# An antibody interface on a RelE/ParE family toxin

The antibody Fv covered one face of a helix in a bacterial type II toxin-antitoxin system RelE/ParE family toxin, together with the preceding loop and the edge of a strand. This surface mixed basic side chains with a hydrophobic patch. All structures and binding effects were computed, not measured.

Target sequence: MSWRVEVGRDAKKELARLPASAQKRVARAILSLEVDPCPSGCKKLRNRDGWRVRVGDYRILYFADKPARRINVGVIAHRKDIYRK

Starting design: VH: EVQLQESGPSLVKPSQTLSLTCSVTGDSLRDFIVSWIRKFPGNKLEYMGYIFGRILQHYHPSLKSRISITRDTSKNQHYLQLSSVTTEDTATYYCANDDFEYWGEGTLVTVSA VL: DIVLTQSPATLSVTPGDSVSLSCRASQSVNNYLHWYQQKSHESPRLLIKYASTSVSGIPSRFSGSGSGTDFTLSINSVETEDFGMYFCQQSSVSQVTFGGGTKLEIK

Here is the predicted structure of the unmutated complex.
């Protein structure tokens, strides 16, 4: 059983803003959530539904809809910018 | 170890579509990203673009209206199409992985009447 | 587009010399700058990534330095197999660009 990842409109815009090298690493990590929606180092968000994973200096915030087997990536941000998102 | 190999015609007429294939062999091909780069006469390198599934894509702005990059995951093949070519598209075409650590051998494509 | 300007265009040296190749970016690329060697009839070969990080299998005589807009590739004691073209490449934005190259040739 596998999951299907969708990347939200805002997250796509943030992804396109990253350095080209970082875009590929982050995109690969996002796709890996289809195999394991909570990989090693995933953490539950404190005051909202969802999870985060770390990719270098970047954070990927996502929600796993278990009944639908879908993962919605809502935020991609540098760790220094996380308070602005 | 990953290996990439370009294939396709070496001669294309102006106004036609240039079609190239990059065949990828080796480990861990499921998430493999292939970028296309070309080298003009005079040693100028130009990054053409790439795709990664439905998640990520980029095309050179000057090529955006003429370029198509696709893949067939079942064959581990990636495709480049460049429409409406002119003699200015004469170049050696390379495919490479996402970190540019692995490059194909390159294929010279000449656009000539 | 971010323009990468390499200098000199040609560098003539004797094997055993130590040389430095320059790459300047039209705007900051932080450390997202990489160096390649391309010999005649060969594909580019990655030498240095992220300005100064070594690549496995590359001789230790190659090193990189710099950040922001000014970058240097250094070759300690040039060997005969080192002659060829050297390119810098930035990956700080989606439209990756390459420098015009420096030709390293025998004096």
């Amino acid at each position: 059983m596998s999951w299907r990842v969708e990347v939200g409109r805002d997250a796509k815009k943030e992804l396109a803003r990253l350095p080209a090298s970082a875009q590929k690493r982050v995109a690969r990590a996002i796709l890996s959530l289809e195999v394991d929606p909570c990989p090693s180092g995933c953490k539950k968000l404190r005051n909202r539904d969802g999870w985060r994973v770390r990719v270098g200096d970047y954070r990927i915030l996502y929600f796993a809809d278990k009944p639908a087997r879908r993962i919605n990536v809502g935020v991609i941000a540098h760790r220094k910018d996380i308070y602005r998102k | 170890e990953v290996q990439l190999q370009e294939s396709g015609p070496s001669l294309v007429k102006p106004s036609q579509t240039l079609s190239l294939t990059c065949s990828v062999t080796g480990d861990s091909l499921r998430d493999f990203i292939v970028s296309w780069i070309r080298k003009f006469p005079g040693n100028k390198l130009e990054y053409m673009g790439y795709i990664f599934g439905r998640i990520l894509q980029h095309y050179h702005p000057s090529l955006k209206s003429r370029i198509s990059i696709t893949r067939d995951t079942s064959k581990n093949q990636h495709y480049l199409q460049l429409s409406s070519v002119t003699t200015e598209d004469t170049a050696t075409y390379y495919c490479a992985n996402d970190d540019f650590e692995y490059w194909g051998e390159g294929t010279l494509v000449t656009v000539s009447a | 587009d971010i323009v990468l300007t390499q200098s000199p265009a040609t560098l003539s040296v004797t094997p055993g010399d130590s040389v430095s190749l320059s790459c300047r970016a039209s705007q900051s690329v932080n450390n997202y700058l990489h160096w390649y060697q391309q010999k005649s009839h060969e594909s580019p070969r990655l030498l240095i990534k992220y300005a100064s990080t070594s690549v496995s299998g590359i001789p230790s005589r190659f090193s990189g330095s710099g950040s922001g807009t000014d970058f240097t590739l250094s070759i300690n004691s040039v060997e005969t197999e080192d002659f060829g073209m050297y390119f810098c490449q930035q990956s700080s934005v989606s439209q990756v660009t390459f420098g015009g190259g420096t030709k390293l040739e025998i004096k």

Binder residues are prefixed H: (heavy chain) or L: (light chain), and target residues are unprefixed. Numbering is sequential along each chain. Each trial edited the best design so far, termed the reference, and was compared with it.

## CDR-H2 and its neighbours

The first trial combined H:F52V and H:G53D. H:Phe52 had packed against Ala27, Arg28 and Leu31, while H:Gly53 had no stable contact. Predicted binding was improved, and the variant became the reference. The valine retained Ala27 and Leu31, the aspartate reached Leu31, and H:Ile55 gained Ile30. The smaller side chain at H:52 may have let the loop settle closer, although neither edit was isolated.

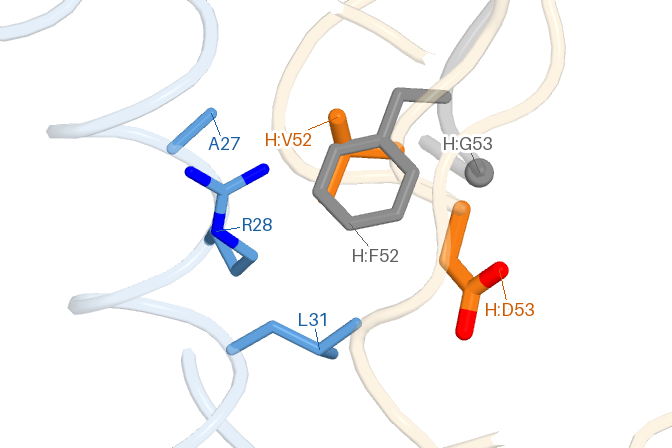
H:F52V and H:G53D beside Ala27, Arg28 and Leu31, with old side chains gray, new ones orange and target residues blue. The close-ups each come from a single predicted structure, whose polar contacts are dashed; the text goes by what most predictions agree on, which may be fewer bonds.

Next, H:D53M replaced the aspartate on Leu31, and L:S92V altered a serine that grazed Leu18, Pro19 and Ala20. The modelled interaction became much weaker, so the reference stood. Both new residues kept their predecessors' contacts, leaving the loss unexplained.

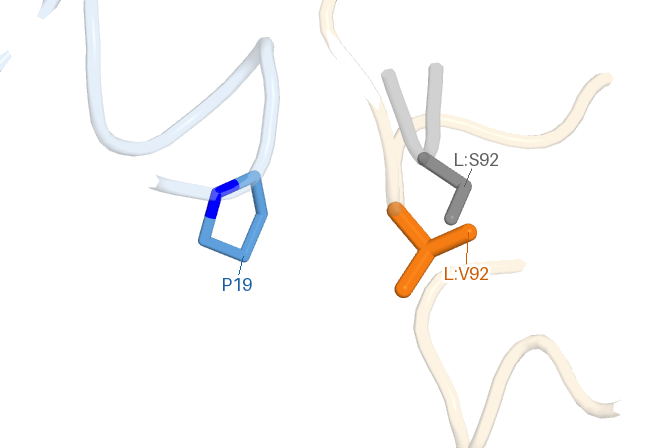
L:S92V near Pro19.

H:I33T shortened a CDR-H1 residue lying against Lys24 and Arg28. This design was predicted to bind more tightly and was carried forward. Threonine touched only Arg28, which H:Val52 now also reached. A smaller, polar residue plausibly suited these charged neighbours better.

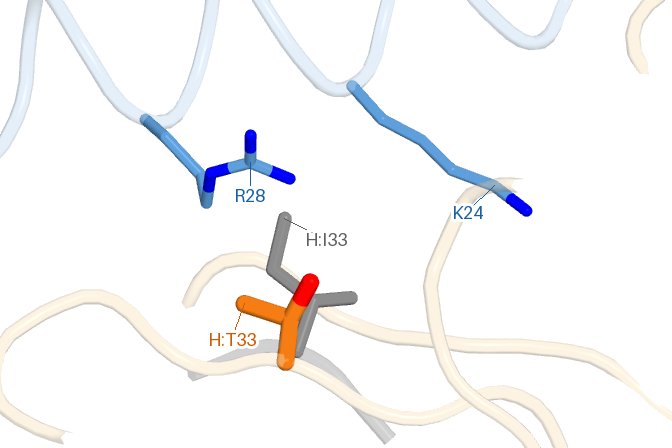
H:I33T beside Lys24 and Arg28.

H:R54H changed an arginine that formed a salt bridge with Glu34 and hydrogen-bonded to the Val5 backbone, but also lay against the like-charged Arg4. The modelled interaction grew stronger, making this the new reference. Histidine kept the backbone bond and formed a hydrogen bond with Arg4. Relief of charge repulsion probably outweighed the lost salt bridge.

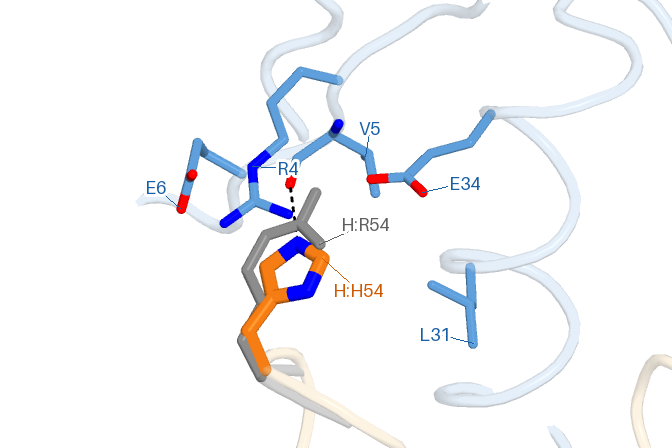
H:R54H among Arg4, Val5 and Glu34.

## Around Leu31 and the strand edge

The fifth trial paired H:I55K with L:S91F. H:Ile55 had nestled among Val7, Ala27, Ile30 and Leu31, and L:Ser91 had made a backbone-to-backbone hydrogen bond with Ala20. Predicted binding was greatly reduced, and both edits were dropped. No reliable binding pose emerged. A charge in the hydrophobic patch, a bulky ring near Ala20, or both could have been responsible.

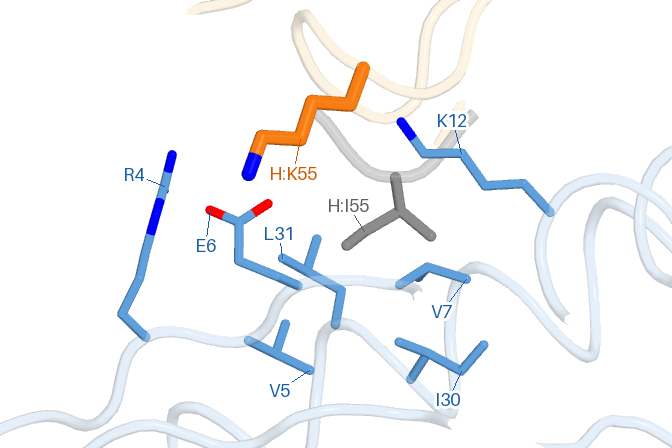
H:I55K near Val7, Ile30 and Leu31, with the variant superimposed on the earlier design's pose.

H:T33I returned isoleucine to the position where threonine rested on Arg28. The variant was predicted to bind worse, and threonine stayed. Isoleucine regained Lys24 and H:Asp31 picked up contacts, but H:Val52 lost Arg28. As in the forward edit, added packing apparently did not compensate for a poorer fit between the basic side chains.

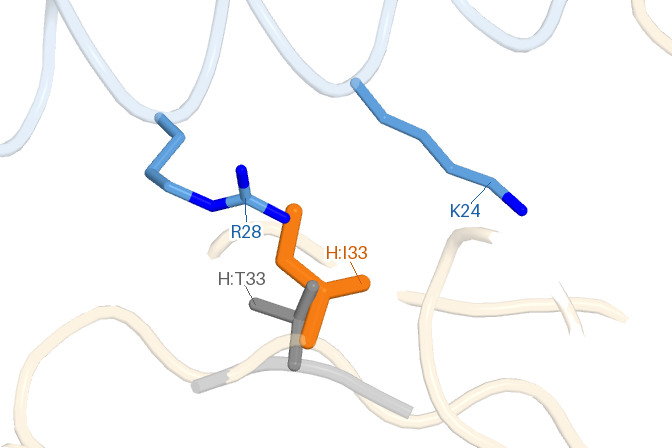
H:T33I beside Lys24 and Arg28.

H:D53G and H:H54R together restored the starting residues, replacing the aspartate on Leu31 and the histidine bonded to Arg4 and Val5. This pair was predicted to bind far more weakly and was discarded. Arginine recovered Glu34 but again faced Arg4, while glycine scarcely reached Leu31 and H:Val52 lost it. Renewed repulsion and looser packing probably both contributed.

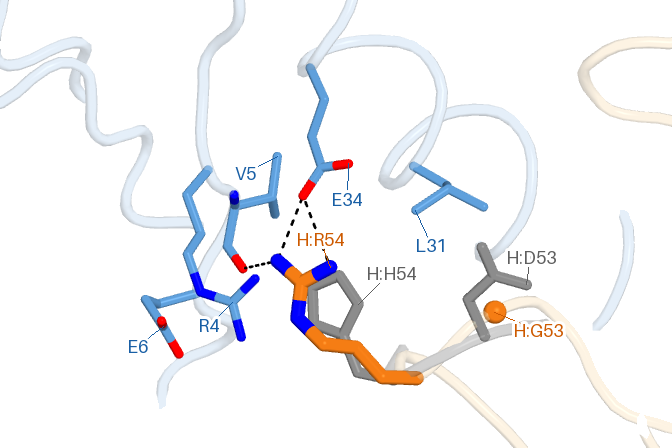
H:H54R and H:D53G near Arg4, Val5, Leu31 and Glu34.

H:H54P removed the same histidine from Arg4 and Val5, while H:F100L changed a CDR-H3 residue in marginal contact with Lys24. The modelled interaction weakened sharply, and the reference was kept. Proline only brushed Leu31, leucine made no lasting contact, and H:Asp53 lost its packing. Proline cannot donate hydrogen bonds and restricts the backbone, so it was the likelier cause, though untested alone.

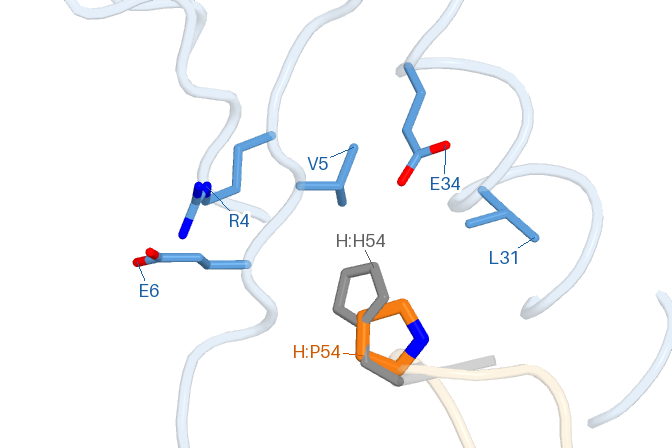
H:H54P near Arg4, Val5 and Leu31.

## The light-chain contacts and heavy-chain rim

In the ninth trial, L:Y32K replaced the ring against Pro19, and L:S94A removed the hydroxyl bonded to Gln23. Binding was predicted to be much worse, so neither was adopted. Lysine still touched Pro19, but alanine only skimmed Leu18, Ala20 and Gln23. The lost hydrogen bond, poorer packing on proline, or added positive charge near a basic helix might each have mattered.

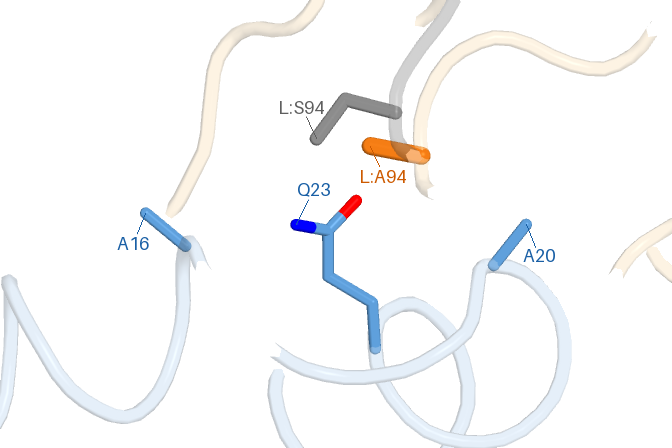
L:S94A near Ala16, Ala20 and Gln23.

H:D53M was then tested alone, again replacing the aspartate on Leu31. Predicted binding was greatly reduced, and aspartate remained. Methionine also packed on Leu31, so the contacts offered no explanation. Aspartate may have supported the loop's shape or complemented nearby positive charge. This edit alone could have accounted for the second trial's result.

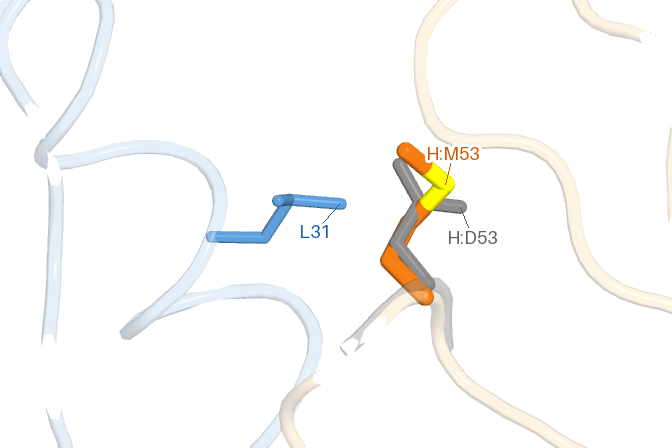
H:D53M beside Leu31.

L:Y50H exchanged a CDR-L2 tyrosine that hydrogen-bonded to Ser21. Predicted binding was essentially unchanged, and the reference stood. Histidine made no persistent contact, suggesting that this peripheral bond contributed little.

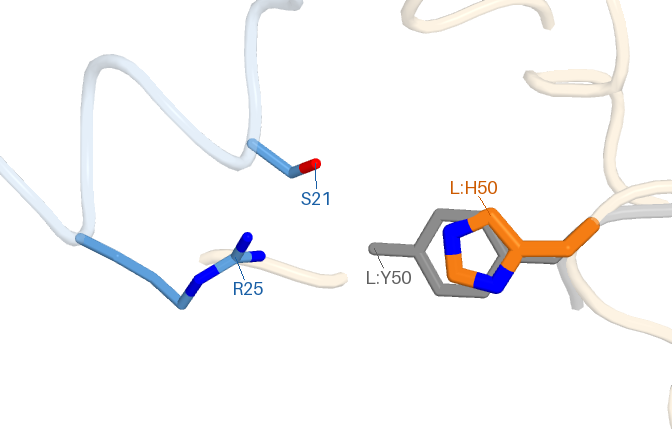
L:Y50H near Ser21 and Arg25.

H:F32I altered a CDR-H1 residue with no stable target contact. The modelled interaction stayed about as strong, and the edit was not taken up. Isoleucine likewise made no contact, which probably explained the tolerance.

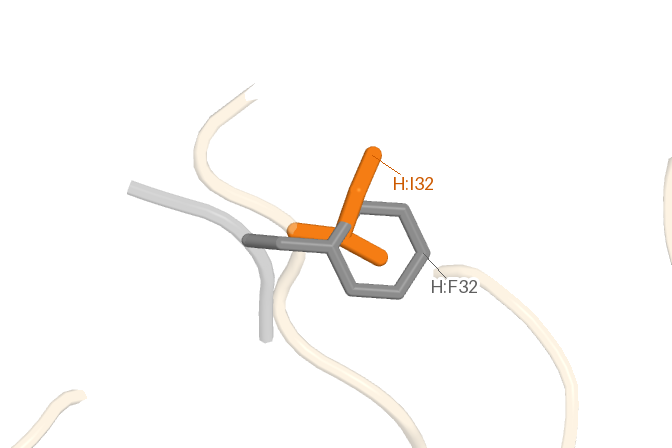
H:F32I, with no target residue close enough to be drawn.

## CDR-H3 and the start of the helix

H:D99R reversed the charge of a residue grazing Ser21, while L:S91N changed the serine whose backbone bonded to Ala20. The variant was predicted to bind far more weakly and was set aside. Neither new residue held a contact. H:Ser35 and H:Tyr47 also lost their hydrogen bonds to Lys24, and H:Thr33 left Arg28. Charge repulsion or disturbance at Ala20 may have shifted the helix.

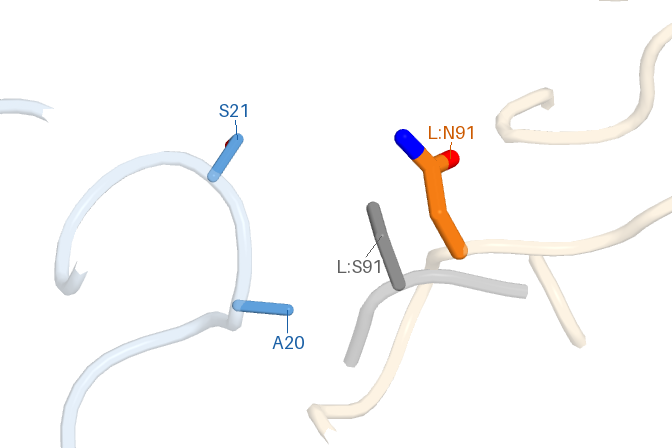
L:S91N near Ala20 and Ser21.

H:D53Q and L:Y32H replaced residues packed on Leu31 and Pro19, respectively. The modelled interaction became weaker, and the reference was retained. Both contacts survived, so they did not explain the change. Loss of the aspartate was a plausible cause, but the smaller light-chain ring could also have contributed.

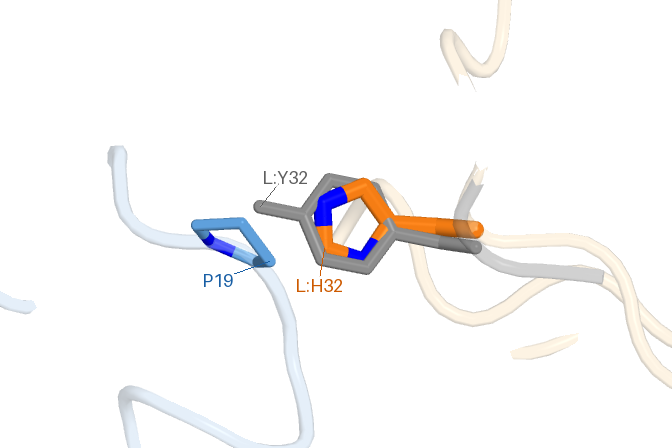
L:Y32H beside Pro19.

H:D98Y replaced an aspartate that packed on Lys24 and Arg28, hydrogen-bonded through its backbone to Lys24, and formed a salt bridge with Arg28. Predicted binding was reduced, and the edit was rejected. Tyrosine kept the backbone bond and extended its packing to Arg25, but the salt bridge and the bond from H:Ser35 to Lys24 disappeared. Charge pairing appeared more valuable here than added surface.

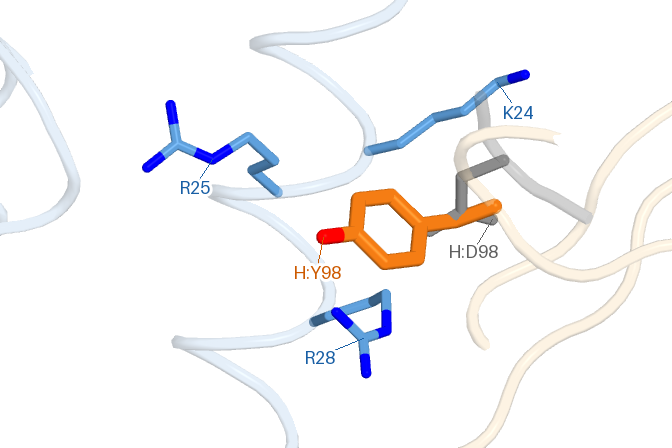
H:D98Y among Lys24, Arg25 and Arg28.

## Requirements of the binding surface

The best design came from the fourth trial and carried H:I33T, H:F52V, H:G53D and H:R54H. It was predicted to bind far better than the start, with a confidently modelled interface.

Final design: VH: EVQLQESGPSLVKPSQTLSLTCSVTGDSLRDFTVSWIRKFPGNKLEYMGYIVDHILQHYHPSLKSRISITRDTSKNQHYLQLSSVTTEDTATYYCANDDFEYWGEGTLVTVSA VL: DIVLTQSPATLSVTPGDSVSLSCRASQSVNNYLHWYQQKSHESPRLLIKYASTSVSGIPSRFSGSGSGTDFTLSINSVETEDFGMYFCQQSSVSQVTFGGGTKLEIK

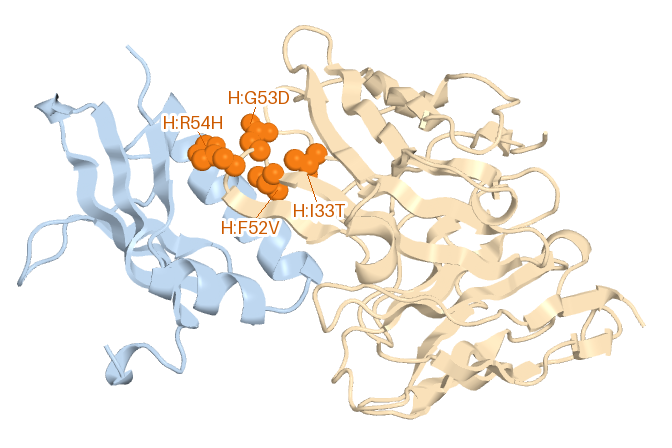
The final complex, with the target pale blue, the binder pale orange and side chains that differ from the start as orange spheres.

The predictions favored compact hydrophobic packing over Ala27 and Leu31, supplied by H:Val52 and H:Ile55 alongside the unedited H:Leu56. At the strand edge they favored aspartate at H:53 and histidine at H:54, which could hydrogen-bond to Arg4 with little repulsion. Lys24 and Arg28 were best met by polar or acidic partners: threonine at H:33, aspartate at H:98, and the hydroxyls of H:Ser35 and H:Tyr47. Paired edits suggested, less firmly, keeping L:Tyr32 on Pro19 and the small serines at L:91 and L:94, whereas H:32 and L:50 each tolerated the replacement tried.

The predictions argued against arginine facing Arg4, and against exchanging the polar residues at H:33, H:53 or H:98 for larger, more hydrophobic ones. They also cautioned against proline at H:54 and added positive charge along the helix, although those edits were tested only in pairs.